Designing a minibinder against the bacterial protein ParM

This site on ParM, a bacterial chromosome segregation protein, poses a problem of mixed chemistry. Methionine, proline and aromatic side chains lie beside charged residues and a strand whose backbone is open to hydrogen bonding. A binder has to cover nonpolar surface while compensating any polar groups that it takes out of water.

The target sequence is: MRLSGVQKDVLFVLYGLAERQLAGPFPAMQLFSILNKGRLQPVADTNFRRSCHTLNRHGLLSKYRDNQSLMLAFGLTEAGLEIAREVYHKRLTEME

The starting minibinder, 93 residues long, is: QRLNRRLSRAERRRLLRRFYEALLEDAEAFRNMRGLFSFVPVDDDDDDDDDEASSIASFIRFYRRILRNRGISEAFRAFLREEIASLERLAAQ

Computed backbone of the complex, before any changes:
Amino acid sequence: MRLSGVQKDVLFVLYGLAERQLAGPFPAMQLFSILNKGRLQPVADTNFRRSCHTLNRHGLLSKYRDNQSLMLAFGLTEAGLEIAREVYHKRLTEME
Amino acid sequence: QRLNRRLSRAERRRLLRRFYEALLEDAEAFRNMRGLFSFVPVDDDDDDDDDEASSIASFIRFYRRILRNRGISEAFRAFLREEIASLERLAAQ
Repeated sequence: MRLSGVQKDVLFVLYGLAERQLAGPFPAMQLFSILNKGRLQPVADTNFRRSCHTLNRHGLLSKYRDNQSLMLAFGLTEAGLEIAREVYHKRLTEME
Repeated sequence: QRLNRRLSRAERRRLLRRFYEALLEDAEAFRNMRGLFSFVPVDDDDDDDDDEASSIASFIRFYRRILRNRGISEAFRAFLREEIASLERLAAQ
């Protein structure tokens, strides 16, 4: 499966959160904020939304809404976790 | 009742922005983020927080649910109480 840079960024962030005991659905706007933290050129909101939608359609993310506020959230599926792990470790290797 | 009034798109956007900013600034609430929400799986095509109609009552219930959580700071509690009061005032207009 071929993934865009932004799609890889989303998977990387969600994997890092899972490693820090924050696995499961995470609010979309917080993911967006984390993804853009410290970037010289932030990812556009529309590109981020499209990337999450594509990952969801590919079965790598599950989509959720809070039952009262209707706030949008995403979480890694089993398949998404496996791919995210690969992205994460590949980035660690590239840092060496 | 007036609390069943729907938030406009612009009102919802401003409310969500304030909420996410406050949540981001509160390390305790951020660490306990999963416990603040009751996420339900969805299979809709809507990928935007802004597009959903929600009532003032729904947000007040959401904030009151969070206020029952022991994993948030007093500063975040104060923020939520102010937001509830503001929503009640909006509904009275």

All structures and effects described here are computational predictions, not measurements. Each design mutates the binder and is compared with the reference, the best design so far.

At the start, binder helix 1 lies against target Pro27, Met29, Gln30 and Met71, and helix 2 reaches target Phe26. Binder residues 38 to 42, which include a short strand, pair with the backbone of target residues 63 to 67. Helix 3 covers the target stretch from Asp66 to Met71.

The first design carries S54P, and the modelled interaction gets stronger. Ser54, in a binder loop, only grazes target Ser69 and Leu70, whereas proline packs against both. Its ring adds nonpolar surface and restricts the backbone, which may outweigh the loss of a backbone hydrogen bond from binder Asp44 to target Lys63. This design becomes the reference.

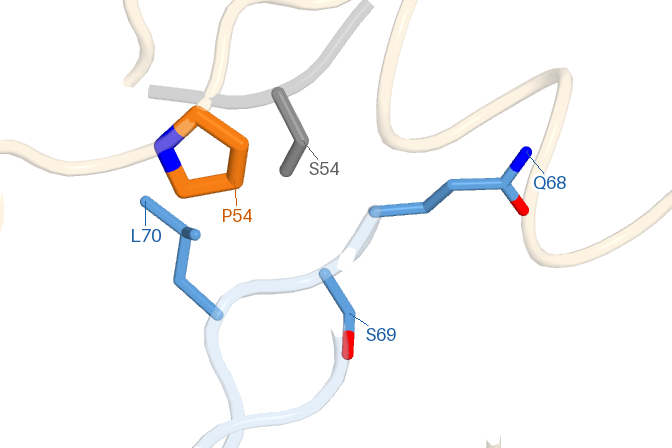
S54P is shown beside target Gln68, Ser69 and Leu70, with the old side chain in gray, the new one in orange and target residues in blue. Dashes in these pictures mark polar contacts in a single prediction; the discussion ignores those that don't recur across predictions.

With S38V, F39P and V42S, computed binding goes down sharply. Binder Phe39 sits among target Pro25, Pro27, Tyr64, Arg65, Asp66 and Ala73, but proline reaches only Tyr64. The binder shifts: its residue 38 takes over from Val40 in pairing with target Arg65, and its residue 42 no longer pairs with target Lys63. Proline lacks both an aromatic ring and a backbone NH, making it a plausible cause, though the mutations are not separated.

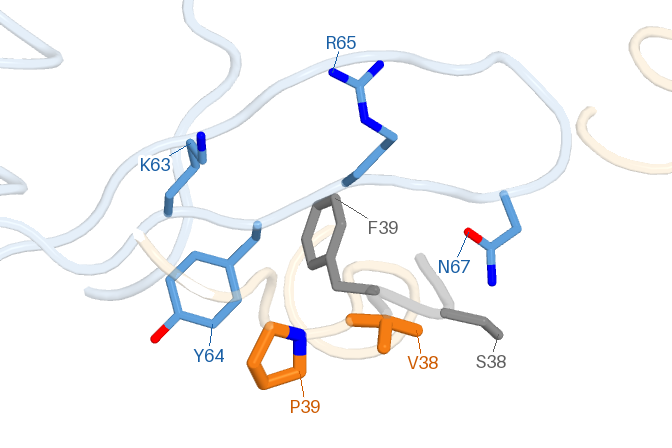
F39P and S38V are shown with target Lys63, Tyr64, Arg65 and Asn67, with the old binder laid onto the new pose.

The combination of Y20A, V42S and S58G is computed to be favorable. In helix 1, Ala20 gives up the tyrosine's contacts with target Pro27 and Met71, keeps Met29 and makes a backbone hydrogen bond to Gln30. Binder Ser42 now preserves the pairing with target Lys63, while Gly58 in helix 3 loses a hydrogen bond to target Gln68. Binder Arg13 gains a salt bridge with target Asp45, and binder Leu23 and Phe30 meet target Gln30 and Leu17, respectively. A smaller residue 20 may let the helices settle, but the credit belongs to the set, which is carried forward.

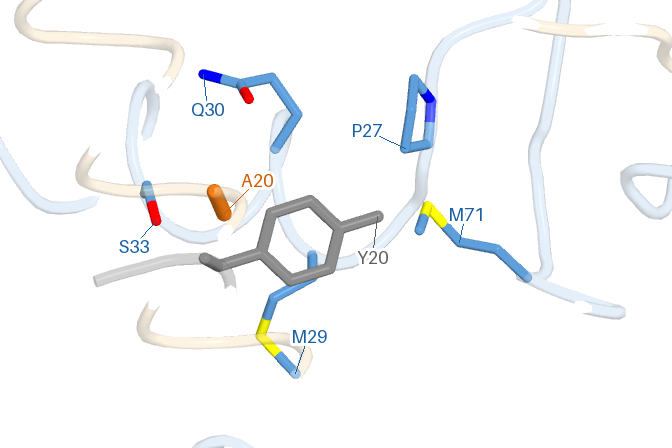
Y20A is shown with target Pro27, Met29, Gln30, Ser33 and Met71.

A design with S38K, F39Y and F62E is strongly disfavored by the calculation. The binder can no longer be placed reliably, so its new contacts are unknown. In the reference, binder Phe39 is surrounded by target residues, and Phe62 in helix 3 rests on target Asp66, Ser69 and Met71. An added hydroxyl could crowd the first site, and a carboxylate at the second could repel Asp66.

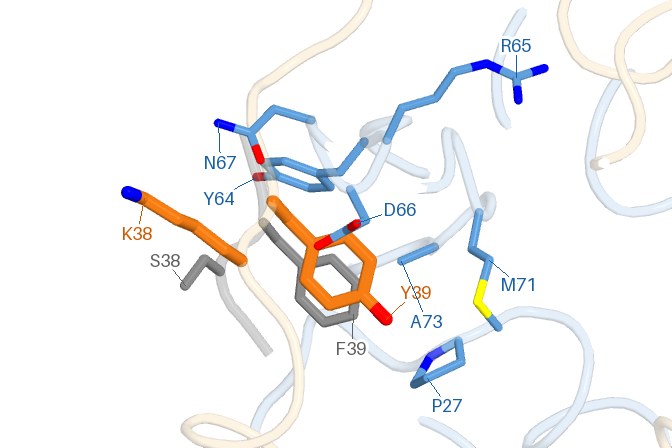
F39Y and S38K are shown with target Pro27, Tyr64 to Asn67, Met71 and Ala73.

Together, S38T and V40D are expected to reduce affinity. The strand slips along the target: binder residue 38 pairs with target Arg65 instead of Asn67, and binder residue 40 with target Lys63 instead of Arg65. A new salt bridge from Asp40 to target Arg65 apparently does not compensate. Threonine and valine at position 38 both accompany this slip, hinting that β-branched side chains fit poorly there.

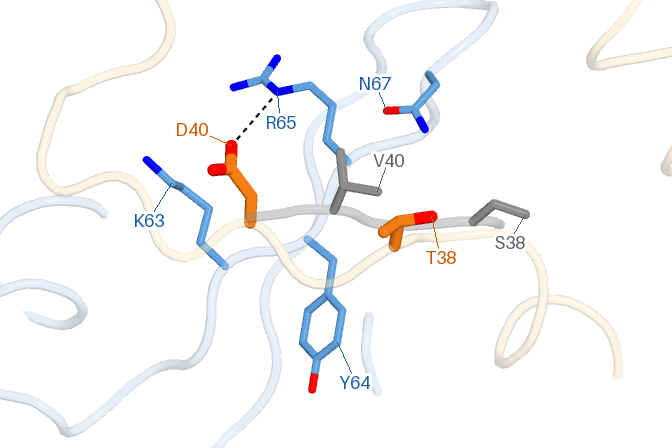
V40D and S38T are shown with target Lys63, Tyr64, Arg65 and Asn67, with the old binder superimposed on the new pose.

When M33A and D46M are introduced, the modelled interaction gets weaker. Met33 in binder helix 2 spans target Phe26 and Gln30, whereas alanine reaches only Phe26. Binder residue 46 stays at the fringe in either form, so the shortened side chain at 33 is the likelier cause.

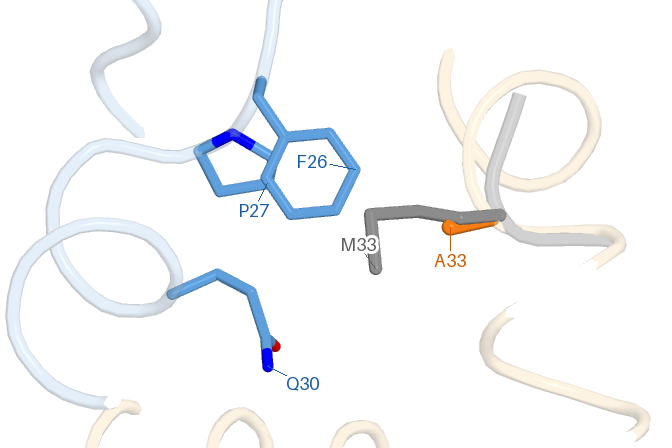
M33A is shown with target Phe26, Pro27 and Gln30.

The helix 1 pair R13Y and R17I is computed to be unfavorable. Both new side chains lean on target Met29, but the salt bridge to target Asp45 disappears, as do the hydrogen bond from binder Ala20 to target Gln30 and the contact of binder Phe30 with target Leu17. Extra bulk around Met29 may disturb the seating of the helices.

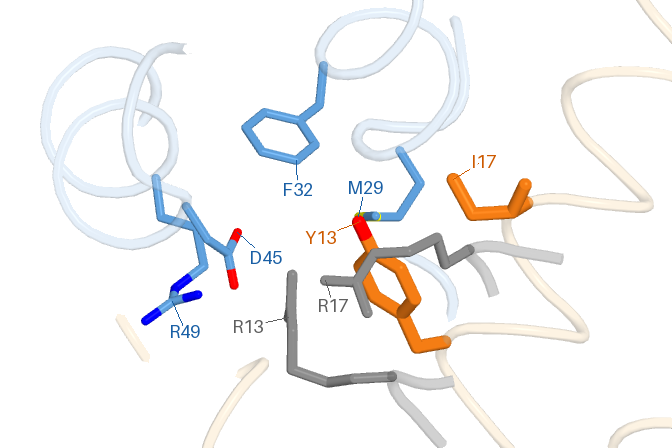
R13Y and R17I are shown with target Met29, Phe32, Asp45 and Arg49.

For R34Q, F37Q and D45G, computed binding goes down steeply. Binder Gln34 gains contact with target Phe26, and binder Gly45 makes a backbone hydrogen bond to target Lys63. However, binder Phe37 covers target Pro27 and Met71, and glutamine keeps only Pro27. Binder Ala20, Met33 and Arg65 also lose interactions. A polar amide is probably a poor substitute for a ring on this nonpolar surface, although the other mutations may contribute.

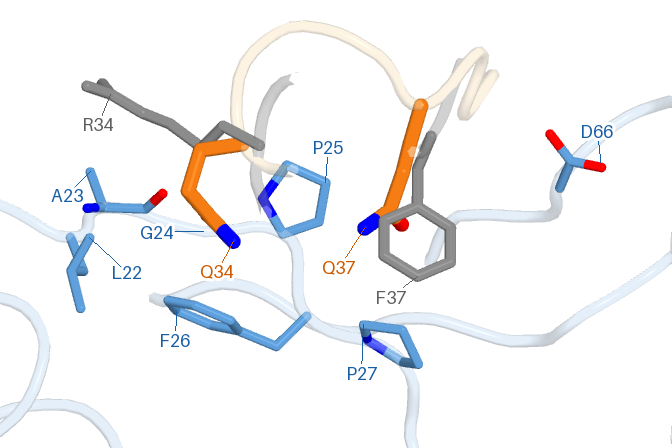
R34Q and F37Q are shown with target Leu22 to Pro27 and Asp66.

R31K and E52R leave computed binding essentially unchanged, and the reference stands. Binder residue 31 remains at the edge of the interface, by target Leu22. In the binder loop, Arg52 now lies against target Arg65, where added packing and like-charge repulsion may cancel.

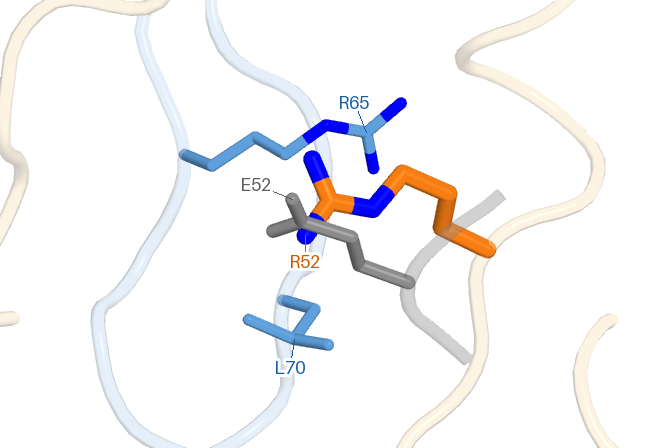
E52R is shown with target Arg65 and Leu70.

A design combining E21I, F39K and R65M is expected to reduce affinity greatly. Binder residue 21 has little contact to lose, but Lys39 retains only target Tyr64 from the phenylalanine's pocket. The binder's Arg65 forms a salt bridge with target Asp66 and hydrogen bonds with target Asn67 and Gln68, none of which methionine replaces. An aromatic anchor and a polar one thus vanish together, and either loss could matter.

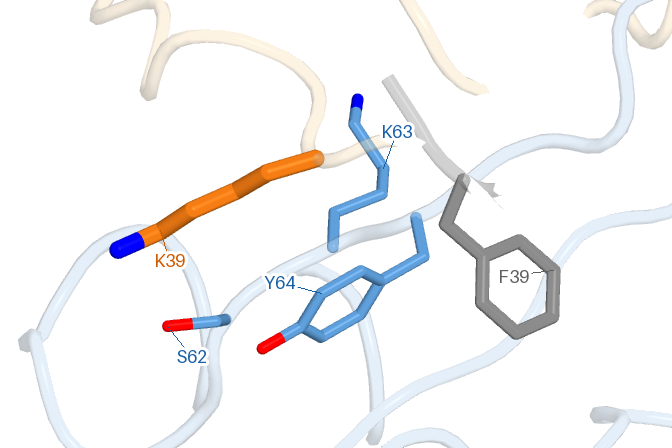
F39K is shown with target Ser62, Lys63 and Tyr64, with the old binder laid onto the new pose.

F39P alone makes the modelled interaction weaker. Proline again touches only target Tyr64, the pose moves, and binder Met33 leaves target Phe26 and Gln30. This isolates a cost at position 39, probably from removing the ring that fills the pocket, perhaps also from straining the strand. The drop is smaller than when S38V and V42S accompany it, although the references differ.

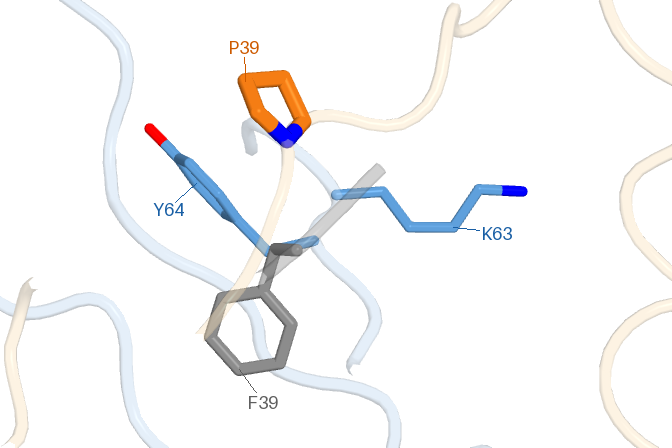
F39P is shown with target Lys63 and Tyr64, with the old binder superimposed on the new pose.

The set R13D, A20F and S42E is computed to be roughly neutral and is not kept. Binder Asp13 loses the salt bridge to target Asp45, while binder Glu42 gains one with target Arg65 and maintains its backbone pairing. Binder Phe20 reaches target Pro27, Gln30 and Met71, but binder Phe19, Leu23 and Phe30 lose contacts. Gains and losses appear to balance, so neither Arg13 nor a small residue 20 seems indispensable.

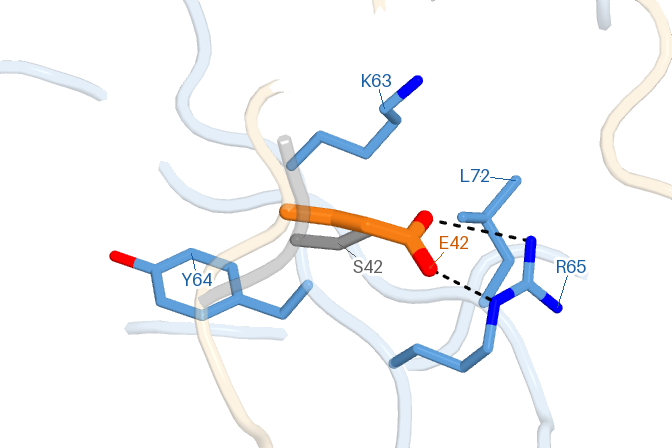
S42E is shown with target Lys63, Tyr64, Arg65 and Leu72.

L23Y with A53L is disfavored by the calculation. Binder Tyr23 meets target Gln30 as leucine does, and binder residue 53 still only brushes target Leu70. Nearby, binder Ala20 loses its hydrogen bond to target Gln30, binder Met33 leaves that same residue, and binder Phe30 leaves target Ile34. The larger ring may wedge this region apart.

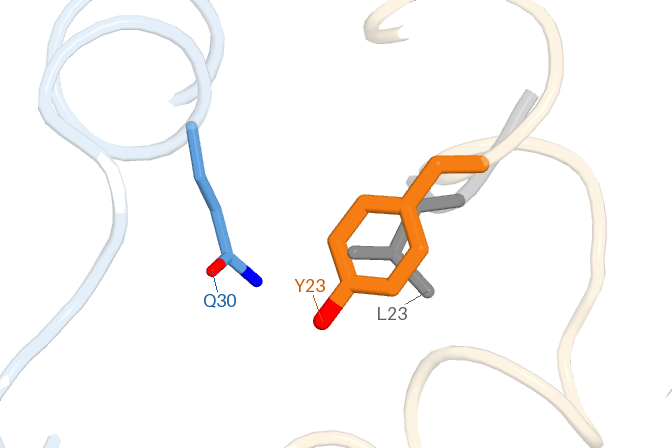
L23Y is shown with target Gln30.

With R9E, R31G and F62E, the modelled interaction gets much weaker, and no reliable binding arrangement emerges. Binder Arg9 and Arg31 contribute little direct contact, unlike Phe62. Both designs containing F62E lose a defined pose, suggesting that a negative charge is poorly tolerated beside target Asp66 and Met71. Glycine could also destabilize helix 2.

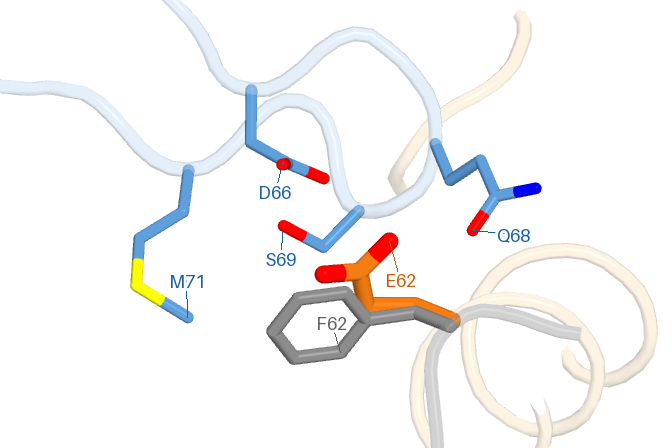
F62E is shown with target Asp66, Gln68, Ser69 and Met71, with the variant laid onto the earlier design's pose.

The single mutation F62Y is expected to reduce affinity. Tyrosine lies against target Gln68 and Ser69, giving up Asp66 and Met71, and the salt bridge from binder Arg65 to target Asp66 breaks. Since only a hydroxyl is added, the site seems to need a wholly nonpolar ring, which also fits the glutamate results.

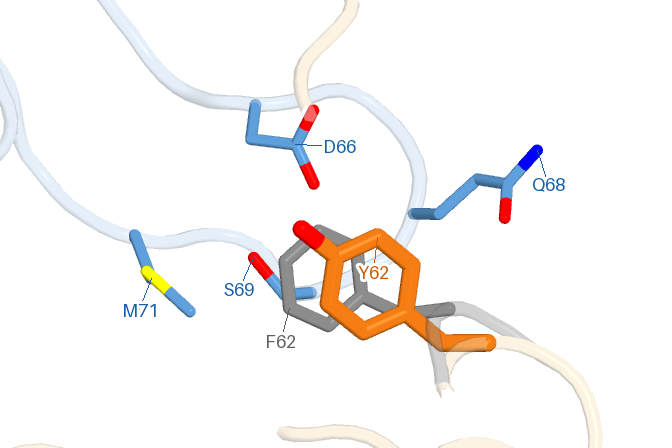
F62Y is shown with target Asp66, Gln68, Ser69 and Met71.

With L16E and S38R, computed binding goes up. Binder Glu16 still packs against target Met29 and Met71, presumably through its methylene groups, and binder Arg38 keeps the backbone hydrogen bonds to target Asp66 and Asn67. Binder Phe59 replaces Phe37 against target Met71, binder Arg13 packs against target Arg49, and binder Phe62 regains a backbone hydrogen bond to target Gln68. The unchanged contacts at the mutated positions do not explain the gain. Both mutations enter the reference.

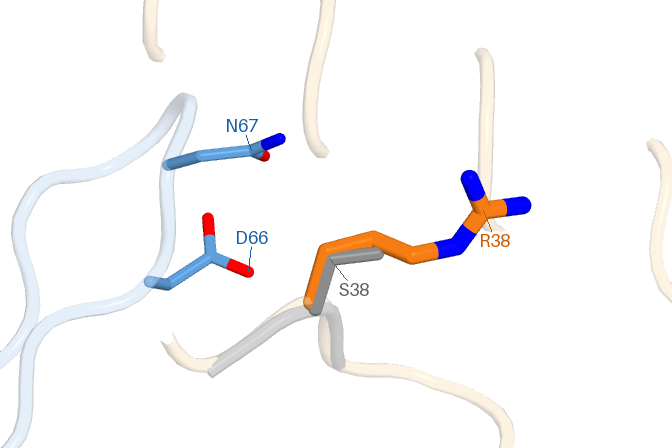
S38R is shown with target Asp66 and Asn67.

D47N and A53N make no appreciable difference to the modelled interaction and are not retained. Binder Asn47 loses the aspartate's contact with target His53, binder Asn53 remains marginal to target Leu70, and the hydrogen bond from binder Phe62 to target Gln68 disappears again. These contacts seem to count for little.

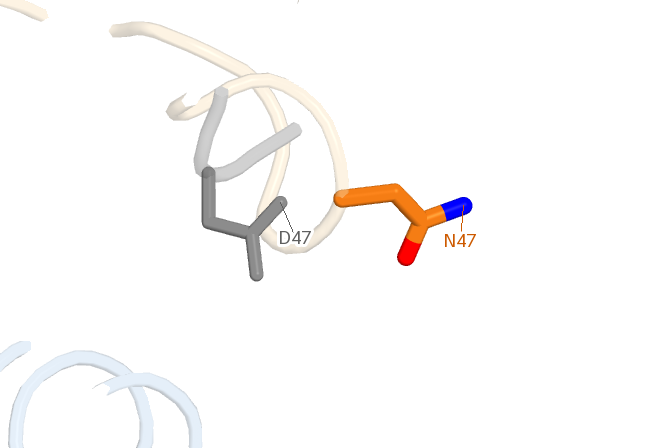
D47N is shown with the old binder laid onto the new pose and no target residue close enough to draw.

The best design overall therefore carries L16E, Y20A, S38R, V42S, S54P and S58G. Its interface is predicted with confidence, and its modelled interaction is much stronger than that of the start.

Its sequence is: QRLNRRLSRAERRRLERRFAEALLEDAEAFRNMRGLFRFVPSDDDDDDDDDEAPSIAGFIRFYRRILRNRGISEAFRAFLREEIASLERLAAQ

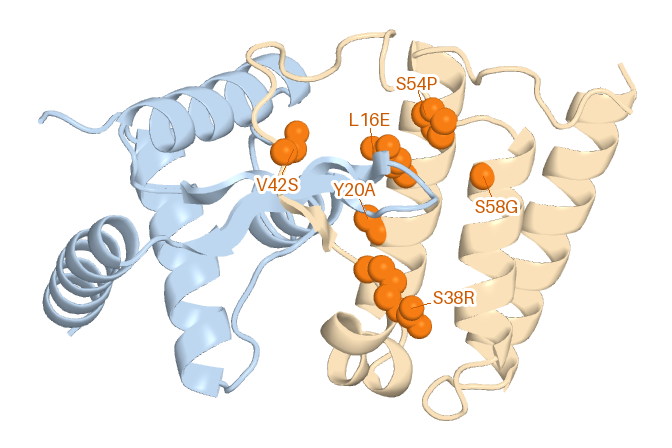
The whole final complex is shown with the target in pale blue, the binder in pale orange and side chains that differ from the start as orange spheres.

The predictions favor a binder with two phenylalanine anchors: Phe39 in the pocket around target Pro25, Pro27, Tyr64 and Ala73, and Phe62 against target Asp66, Ser69 and Met71. They also favor keeping binder residues 38 to 42 in register with the target backbone, an arrangement that accepts serine or arginine at 38 and valine, serine or glutamate at 42. Proline suits binder position 54, beside target Ser69 and Leu70. Less directly, combined mutations support an aromatic ring at binder position 37, methionine at 33, leucine at 23 and an arginine at 65 facing target Asp66. The changes to avoid, according to the calculation, are proline at 39, polar or charged replacements for the aromatic anchors, mutations that shift the strand, and added bulk that unseats the helices around target Met29 and Gln30.